# Minibinder variants against MoaD

The target was the molybdenum cofactor biosynthesis protein MoaD from Bacillota.

Target sequence: MVVEVRLYATLRRYTPSSPNGVITVDVPDGITVLDLVKKITIDPSEIHLIMINGIGCEFEKIIGNGDRVGLFPPVGGG

Starting binder sequence: SEAVQTAILINLAKTFFKDPKQVEKVANQHILDARGDPKLQKVLKKFKKDALKLLKAGKYEEMMDVFNDLDDNQEALN

Predicted starting complex, target first:
């Protein structure tokens, strides 16, 4: 299945070849957000908020075909 | 600075995730706190205008596009 991922703020550094931090990922059915994050080689500790289609969720949420996943980092600095 | 603008993006996203009705109030507070920084105020006022239009129309999935625009404007201000 195909999933669209938007990496917000400093997470955009993980996709320098993609405009605006948006990538399309082909993944097996039945994977979680955590599995997706590991597949794109981002440390889960760098992710504070997760949205699927504008709805907040947890790492254990199972992703559906054509979902729009948004990943936000924690607040950095002081 | 970039750290302050990233914190604003994340706080607005957290607000939307927790209680969409509070987005206007939190955006207004960030606009007030940005007094003396007209570039940041302009970006936040645009976010507020676009967000309120979608929220009043019940278009919550489209809010991801408003967060995308806010995130893109943070880079333009750098």
């Amino acid at each position: 299945m195909v999933v669209e991922v938007r990496l917000y703020a400093t997470l955009r550094r993980y996709t320098p070849s993609s405009p605006n931090g948006v990538i399309t990922v082909d993944v097996p059915d039945g994977i979680t957000v955590l599995d997706l994050v590991k597949k794109i080689t981002i440390d889960p500790s760098e992710i504070h908020l997760i949205m699927i289609n504008g709805i907040g969720c947890e790492f254990e949420k199972i992703i559906g075909n054509g979902d729009r996943v948004g990943l936000f980092p924690p607040v950095g600095g002081g | 600075s970039e750290a302050v603008q990233t914190a604003i993006l994340i706080n607005l996203a957290k607000t939307f995730f927790k209680d969409p009705k509070q987005v206007e109030k939190v955006a207004n507070q960030h606009i007030l706190d940005a007094r003396g920084d007209p570039k940041l105020q302009k970006v936040l006022k645009k976010f507020k205008k676009d967000a309120l239009k979608l929220l009043k129309a019940g278009k919550y999935e489209e809010m991801m596009d408003v967060f995308n625009d806010l995130d893109d404007n943070q880079e333009a201000l750098n």

All structures and binding effects were computed rather than measured, and may be mistaken.

## 1. Position 16

The edit put arginine in place of Phe16, which lay in binder helix 1 against the target's Met51. The binder with arginine was predicted to fall far short of the running best, here the starting design. No reliable complex emerged. A charged side chain probably made a poor partner for the nonpolar methionine.

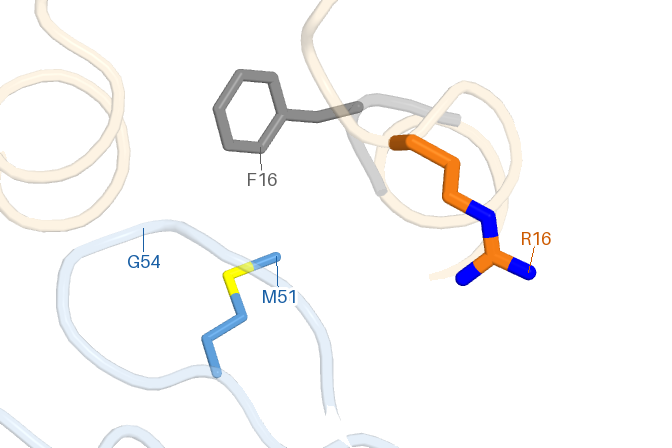
Arginine (orange) in place of Phe16 (gray), overlaid on the earlier pose, with target Met51 and Gly54 (blue). The close-ups each come from a single predicted structure, whose polar contacts are dashed; the text goes by what most predictions agree on, which may be fewer bonds.

## 2. Position 10

Methionine went in place of Ile10, a helix 1 residue touching the target's Pro73 and Val75. The prediction for this edit: probably a far worse binder. Its placement on the target was uncertain. Both side chains are hydrophobic, so the site may have needed isoleucine's compact, branched shape.

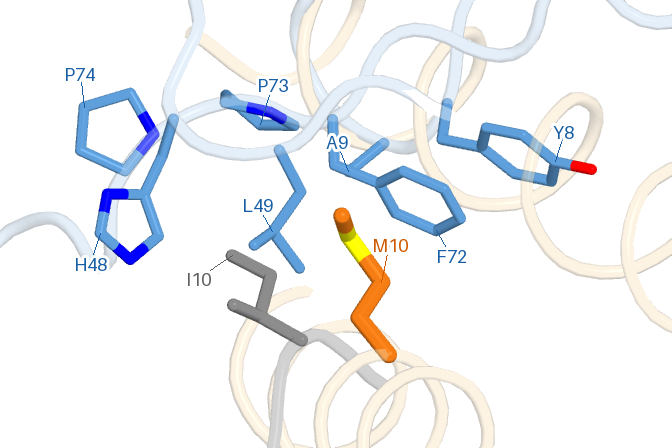
Methionine in place of Ile10, overlaid on the earlier pose, with target Leu49, Phe72 and Pro73.

## 3. Positions 7 and 68

This trial put methionine in place of Ala7, which touched target Val75, and glutamate in place of Asn68, which hydrogen-bonded from helix 4 to target Arg6 and Tyr8. Predicted binding afterward was about the same, and neither edit was kept.

Met7 still touched Val75, and binder Phe17 reached target Leu49. Glu68 formed a salt bridge with Arg6 but lost Tyr8, possibly an even exchange.

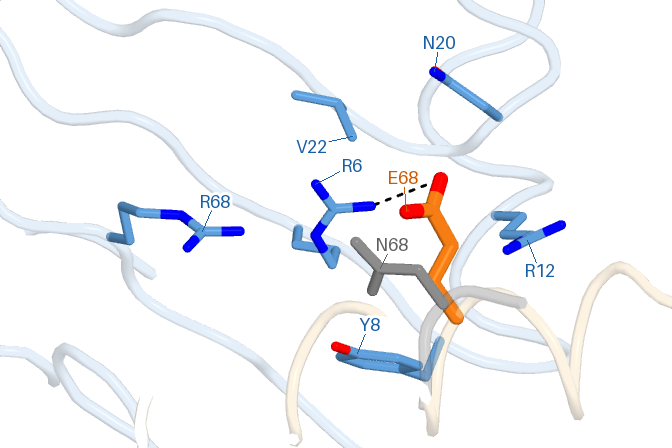
Glutamate in place of Asn68, with target Arg6 and Tyr8.

## 4. Position 17

Serine went in place of Phe17, which rested on target Gly56 from helix 1. The binder with serine was predicted to underperform the running best by a wide margin. It had no dependable bound position. Serine was probably too small and polar to cover the surface around this glycine.

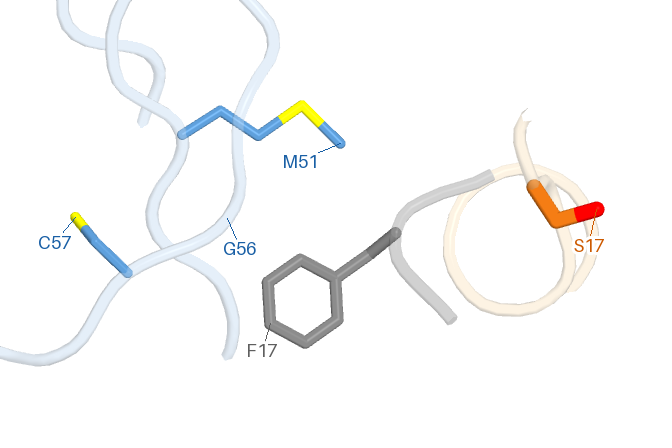
Serine in place of Phe17, overlaid on the earlier pose, with target Met51, Gly56 and Cys57.

## 5. Position 10

The edit was histidine in place of Ile10, the neighbor of target Pro73 and Val75. The computed verdict: probably a much poorer binder. The complex could not be modelled with confidence. A flat, polar ring likely suited these nonpolar residues less well than a compact aliphatic group.

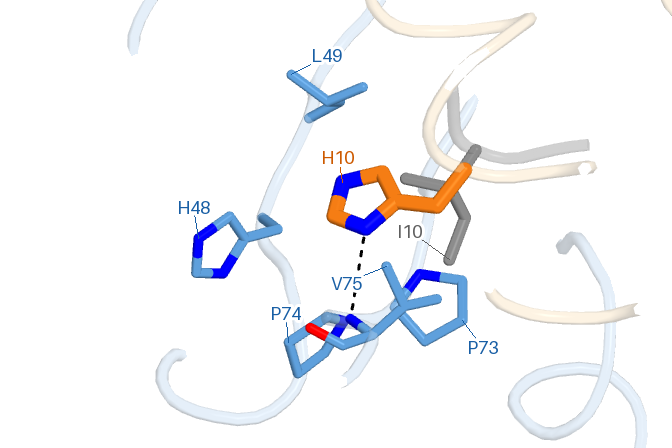
Histidine in place of Ile10, with target His48, Pro73 and Val75.

## 6. Positions 68 and 71

Helix 4 received histidine in place of Asn68 and alanine in place of Asp71. Asn68 had hydrogen-bonded to target Arg6 and Tyr8. Asp71 had formed salt bridges with target Arg6 and Arg12, touched Tyr8 and hydrogen-bonded to the Ala9 backbone. Modelled binding after these edits was weaker.

His68 touched target Asn20 instead, and Ala71 only grazed Tyr8 and Arg12. Arg6 also traded binder Asp72 for Asp65. The lost polar network probably explained the decline, though neither edit was isolated.

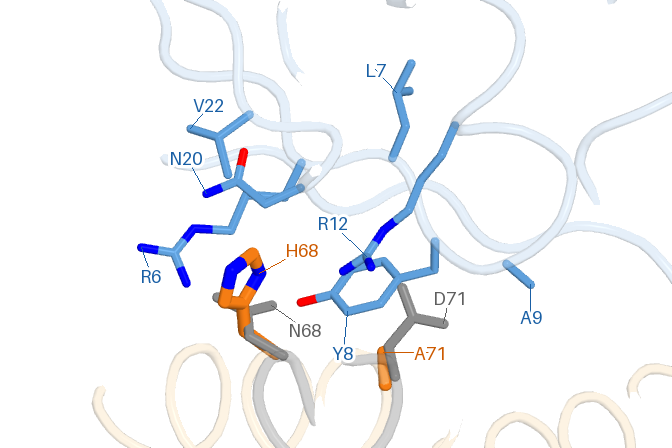
Histidine and alanine in place of Asn68 and Asp71, with target Arg6, Tyr8, Arg12 and Asn20.

## 7. Positions 61 and 71

Leucine went in place of Glu61, which touched target Asn53, and glutamate in place of Asp71, the partner of target Arg6, Tyr8, Ala9 and Arg12. This binder was predicted to trail far behind the running best. No trustworthy pose was found. Glutamate kept the charge but may have been too long for aspartate's bonding geometry; leucine beside a polar asparagine could also have been responsible.

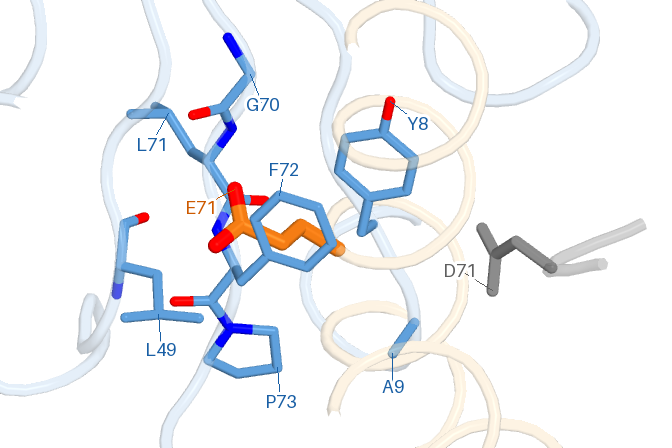
Glutamate in place of Asp71, overlaid on the earlier pose, with target Tyr8, Ala9 and Phe72.

## 8. Position 75

The edit put serine in place of Glu75, which formed a salt bridge from helix 4 to target Arg12. The prediction for serine: probably a better binder. It became the running best.

Ser75 hydrogen-bonded to Arg12, and binder Phe17 gained contact with target Leu49. The binder's Asp71 and Asp72 already supplied negative charge nearby, so a small neutral partner may have eased repulsion while still engaging the arginine.

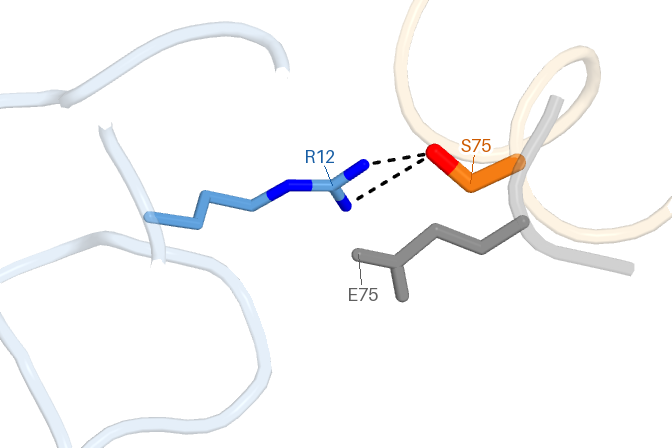
Serine in place of Glu75, with target Arg12.

## 9. Positions 10 and 21

Valine went in place of Ile10, against target Pro73 and Val75, and serine in place of Lys21, a helix 2 residue with no consistent target contact. Predicted binding after these edits was stronger, and both were carried forward.

Val10 kept the same partners, Ser21 made no lasting contact, and binder Phe16 picked up target Met51, a contact also seen in the starting design. The smaller branched side chain may have seated helix 1 better, but its effect could not be separated from serine's.

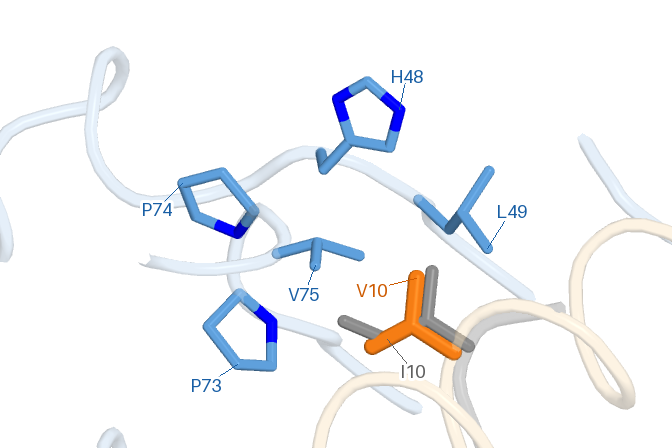
Valine in place of Ile10, with target Pro73 and Val75.

## 10. Positions 9 and 17

Helix 1 received methionine in place of Leu9, which touched target Tyr8 and Phe72, and tryptophan in place of Phe17, which touched target Gly56. The resulting binder was expected to underperform the running best badly.

Met9 kept leucine's partners, while Trp17 added target Leu49, Met51 and a hydrogen bond to the Gly56 backbone. In helix 4, however, Asn68 lost its hydrogen bond to Tyr8 and its contact with target Arg6, whose salt bridge moved from binder Asp71 to Asp65. The bulky ring may have gained local contact at that helix's expense, although methionine could have contributed.

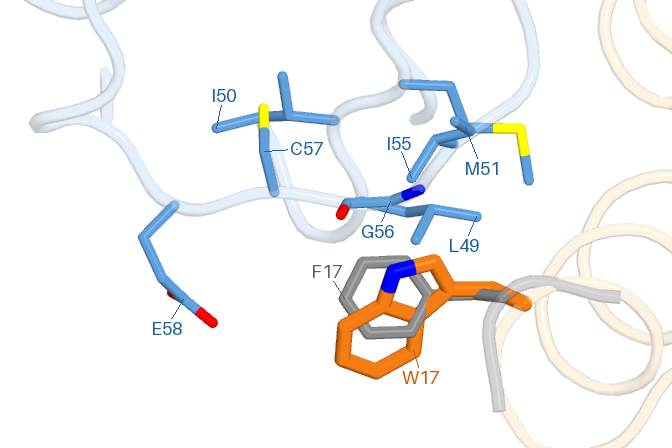
Tryptophan in place of Phe17, with target Leu49, Met51 and Gly56.

## 11. Positions 16 and 17

Tyrosine went in place of Phe16, which lay against target Met51 and Gly54, and leucine in place of Phe17, beside target Gly56. The computed verdict on the pair: probably a better binder. Both edits joined the running best.

Tyr16 kept the ring contacts and hydrogen-bonded to the Gly54 backbone. Leu17 covered target Leu49, Met51 and Gly56, and binder Glu2 reached target Thr10. The added hydroxyl, leucine's fit to the nonpolar patch, or both could have helped.

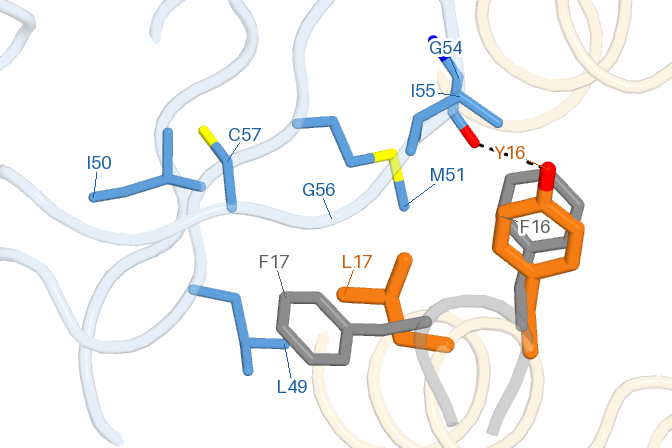
Tyrosine and leucine in place of Phe16 and Phe17, with target Leu49, Met51, Gly54 and Gly56.

## 12. Position 17

The edit put tryptophan in place of Leu17, which touched target Leu49, Met51 and Gly56. Computed binding after this edit was weaker, so leucine stayed.

Trp17 lost Met51 but added target Cys57, Glu58 and a hydrogen bond to the Ile50 backbone. Binder Phe67 also reached target Phe72. As in trial 10, broader contact brought no benefit, suggesting that this site preferred a smaller hydrophobic group.

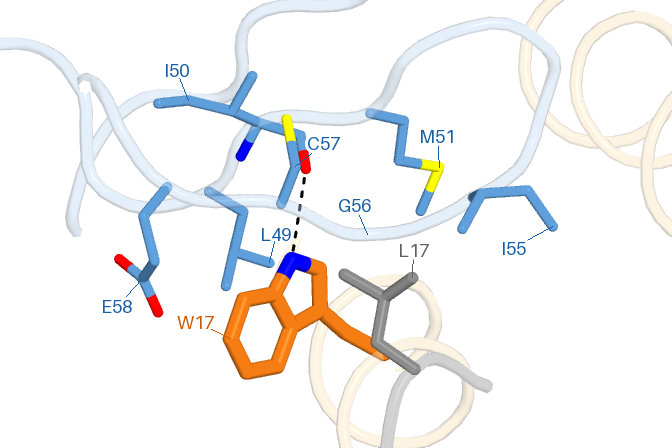
Tryptophan in place of Leu17, with target Leu49, Ile50, Met51, Cys57 and Glu58.

## 13. Position 32

Lysine went in place of Leu32, a helix 2 residue without a persistent target contact. The binder with lysine was predicted to roughly match the running best, and the edit was not kept. Lys32 likewise stayed clear of the target, which probably explained the tolerance. A salt bridge appeared between binder Asp72 and target Arg12 without evident benefit.

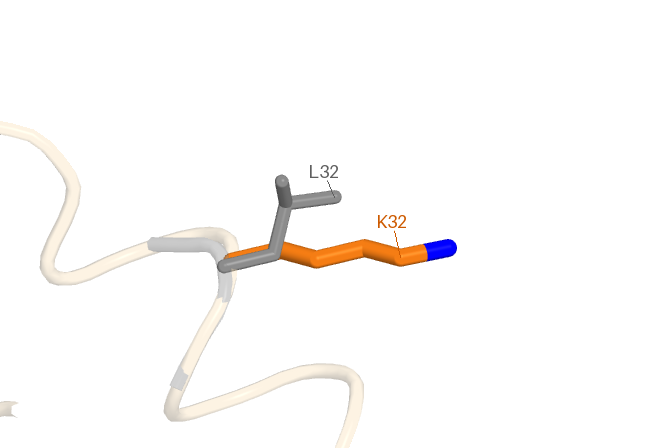
Lysine in place of Leu32, with no target residue close enough to draw.

## 14. Positions 16 and 64

This trial put glutamine in place of Tyr16, the partner of target Met51 and Gly54, and leucine in place of Met64, which reached from helix 4 to target Met51, Asn53, Gly54 and Arg68. The prediction: probably a far worse binder. No convincing complex formed. Losing the aromatic ring or methionine's flexible reach may have spoiled the packing around Met51.

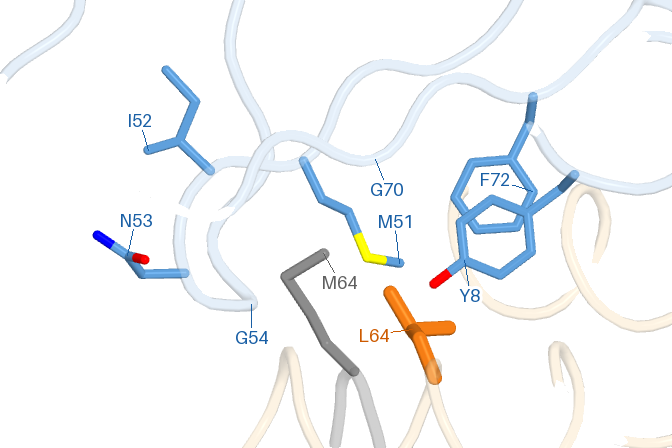
Leucine in place of Met64, overlaid on the earlier pose, with target Met51, Asn53 and Gly54.

## 15. Positions 67 and 72

Helix 4 received alanine in place of Phe67, which touched target Tyr8 and Met51, and methionine in place of Asp72, which formed a salt bridge with target Arg6. Predicted binding afterward was much weaker. The bound arrangement remained uncertain. The edits removed a large hydrophobic surface and a complementary charge, and either loss could have mattered.

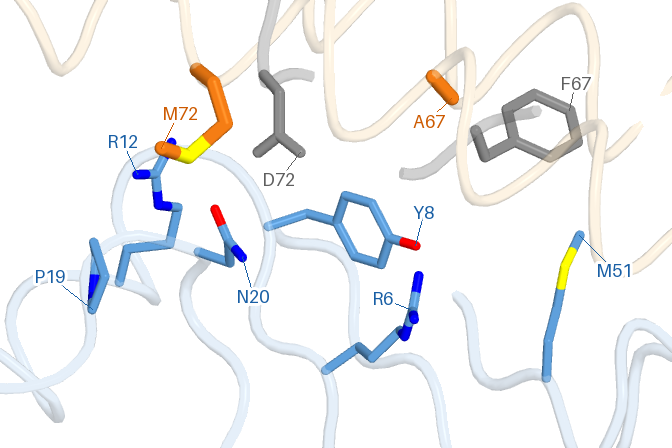
Alanine and methionine in place of Phe67 and Asp72, with target Arg6, Tyr8 and Met51.

## 16. Positions 6 and 64

Phenylalanine went in place of Thr6, which touched target Ala9 from helix 1, and tyrosine in place of Met64, beside target Met51, Asn53, Gly54 and Arg68. This binder was predicted to fare far worse than the running best. It could not be placed reliably, perhaps because one or both rigid rings needed more room than the interface allowed.

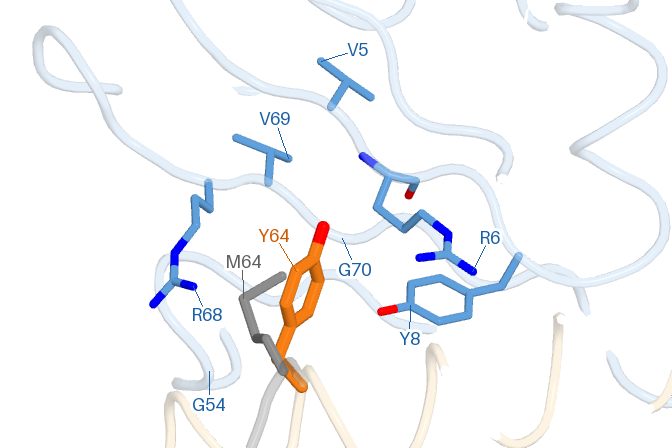
Tyrosine in place of Met64, with target Arg6, Gly54 and Arg68.

## 17. Positions 65 and 67

Tryptophan went in place of both Asp65, which formed a salt bridge with target Arg68, and Phe67, which touched target Tyr8 and Met51. The modelled result: probably a much poorer binder.

The binder shifted on the target. Trp65 met target Arg6, Tyr8 and Val22, Trp67 found no stable partner, and binder Met64 lost target Asn53, Gly54 and Arg68. The added bulk probably displaced helix 4, and new contacts elsewhere apparently did not compensate.

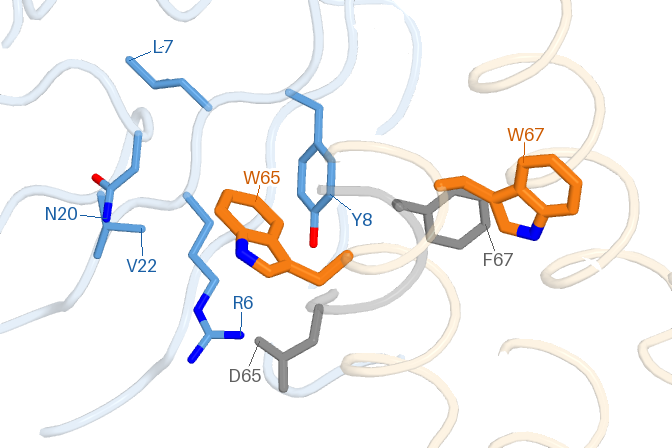
Tryptophan in place of Asp65 and Phe67, with the old binder overlaid on the new pose beside target Arg6, Tyr8 and Val22.

## 18. Positions 64 and 71

This trial put tryptophan in place of Met64, which touched target Met51, Asn53, Gly54 and Arg68, and tyrosine in place of Asp71, which engaged target Arg6, Tyr8, Ala9 and Arg12. Predicted binding after these edits was far weaker.

Trp64 left the Met51 patch and lay against target Arg6, Arg68, Val69 and Gly70. Tyr71 hydrogen-bonded to Arg12 and the Ala9 backbone but made no salt bridges. Binder Phe67 and Asn68 no longer rested against Tyr8. Disturbed packing and lost charge were both plausible causes.

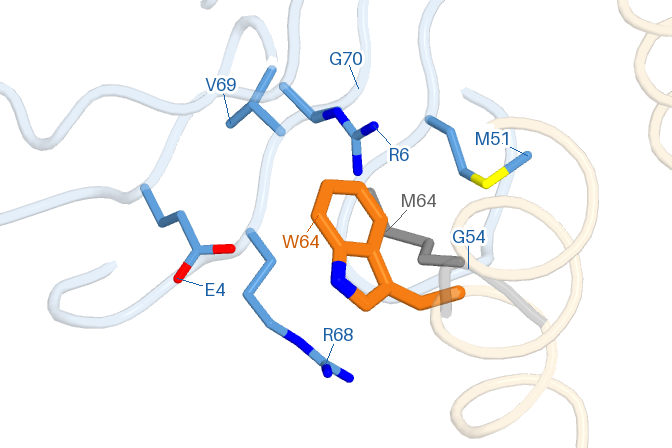
Tryptophan in place of Met64, with target Arg6, Arg68, Val69 and Gly70.

## The overall best and what the target favors

The best design came from trial 11 and was predicted to bind far better than the start. It carried Val10, Tyr16, Leu17, Ser21 and Ser75.

Final binder sequence: SEAVQTAILVNLAKTYLKDPSQVEKVANQHILDARGDPKLQKVLKKFKKDALKLLKAGKYEEMMDVFNDLDDNQSALN

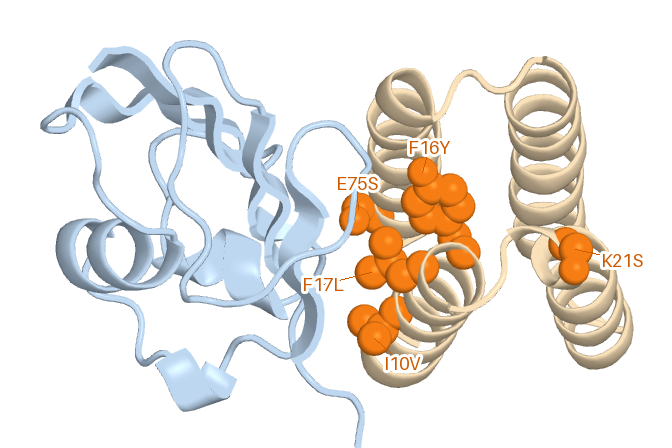
The final complex, with the target pale blue, the binder pale orange and side chains that differ from the start as orange spheres.

On binder helix 1, the predictions favored hydrophobic side chains of closely fitting size. Position 10 suited valine or isoleucine against target Pro73 and Val75. Position 16 suited an aromatic ring on target Met51, with tyrosine also bonding to the Gly54 backbone. Position 17 suited leucine or phenylalanine beside target Gly56. Binder Leu9 and Ala13 covered target Phe72, though neither was tested alone.

On helix 4, they favored keeping flexible Met64 and aromatic Phe67 around target Met51, Asn68 against target Tyr8, and aspartates at 65, 71 and 72 facing the target's arginines. That evidence came from paired edits, so each residue's share remained uncertain. At 75, a small neutral hydrogen-bond partner for target Arg12 was preferred to another acid.

The predictions argued against arginine at 16, methionine or histidine at 10, and serine or tryptophan at 17. Combinations that replaced Met64, Phe67 or Asp71 also fared poorly. Large rings added for extra contact were best avoided, since variants carrying them repeatedly gave up existing interactions.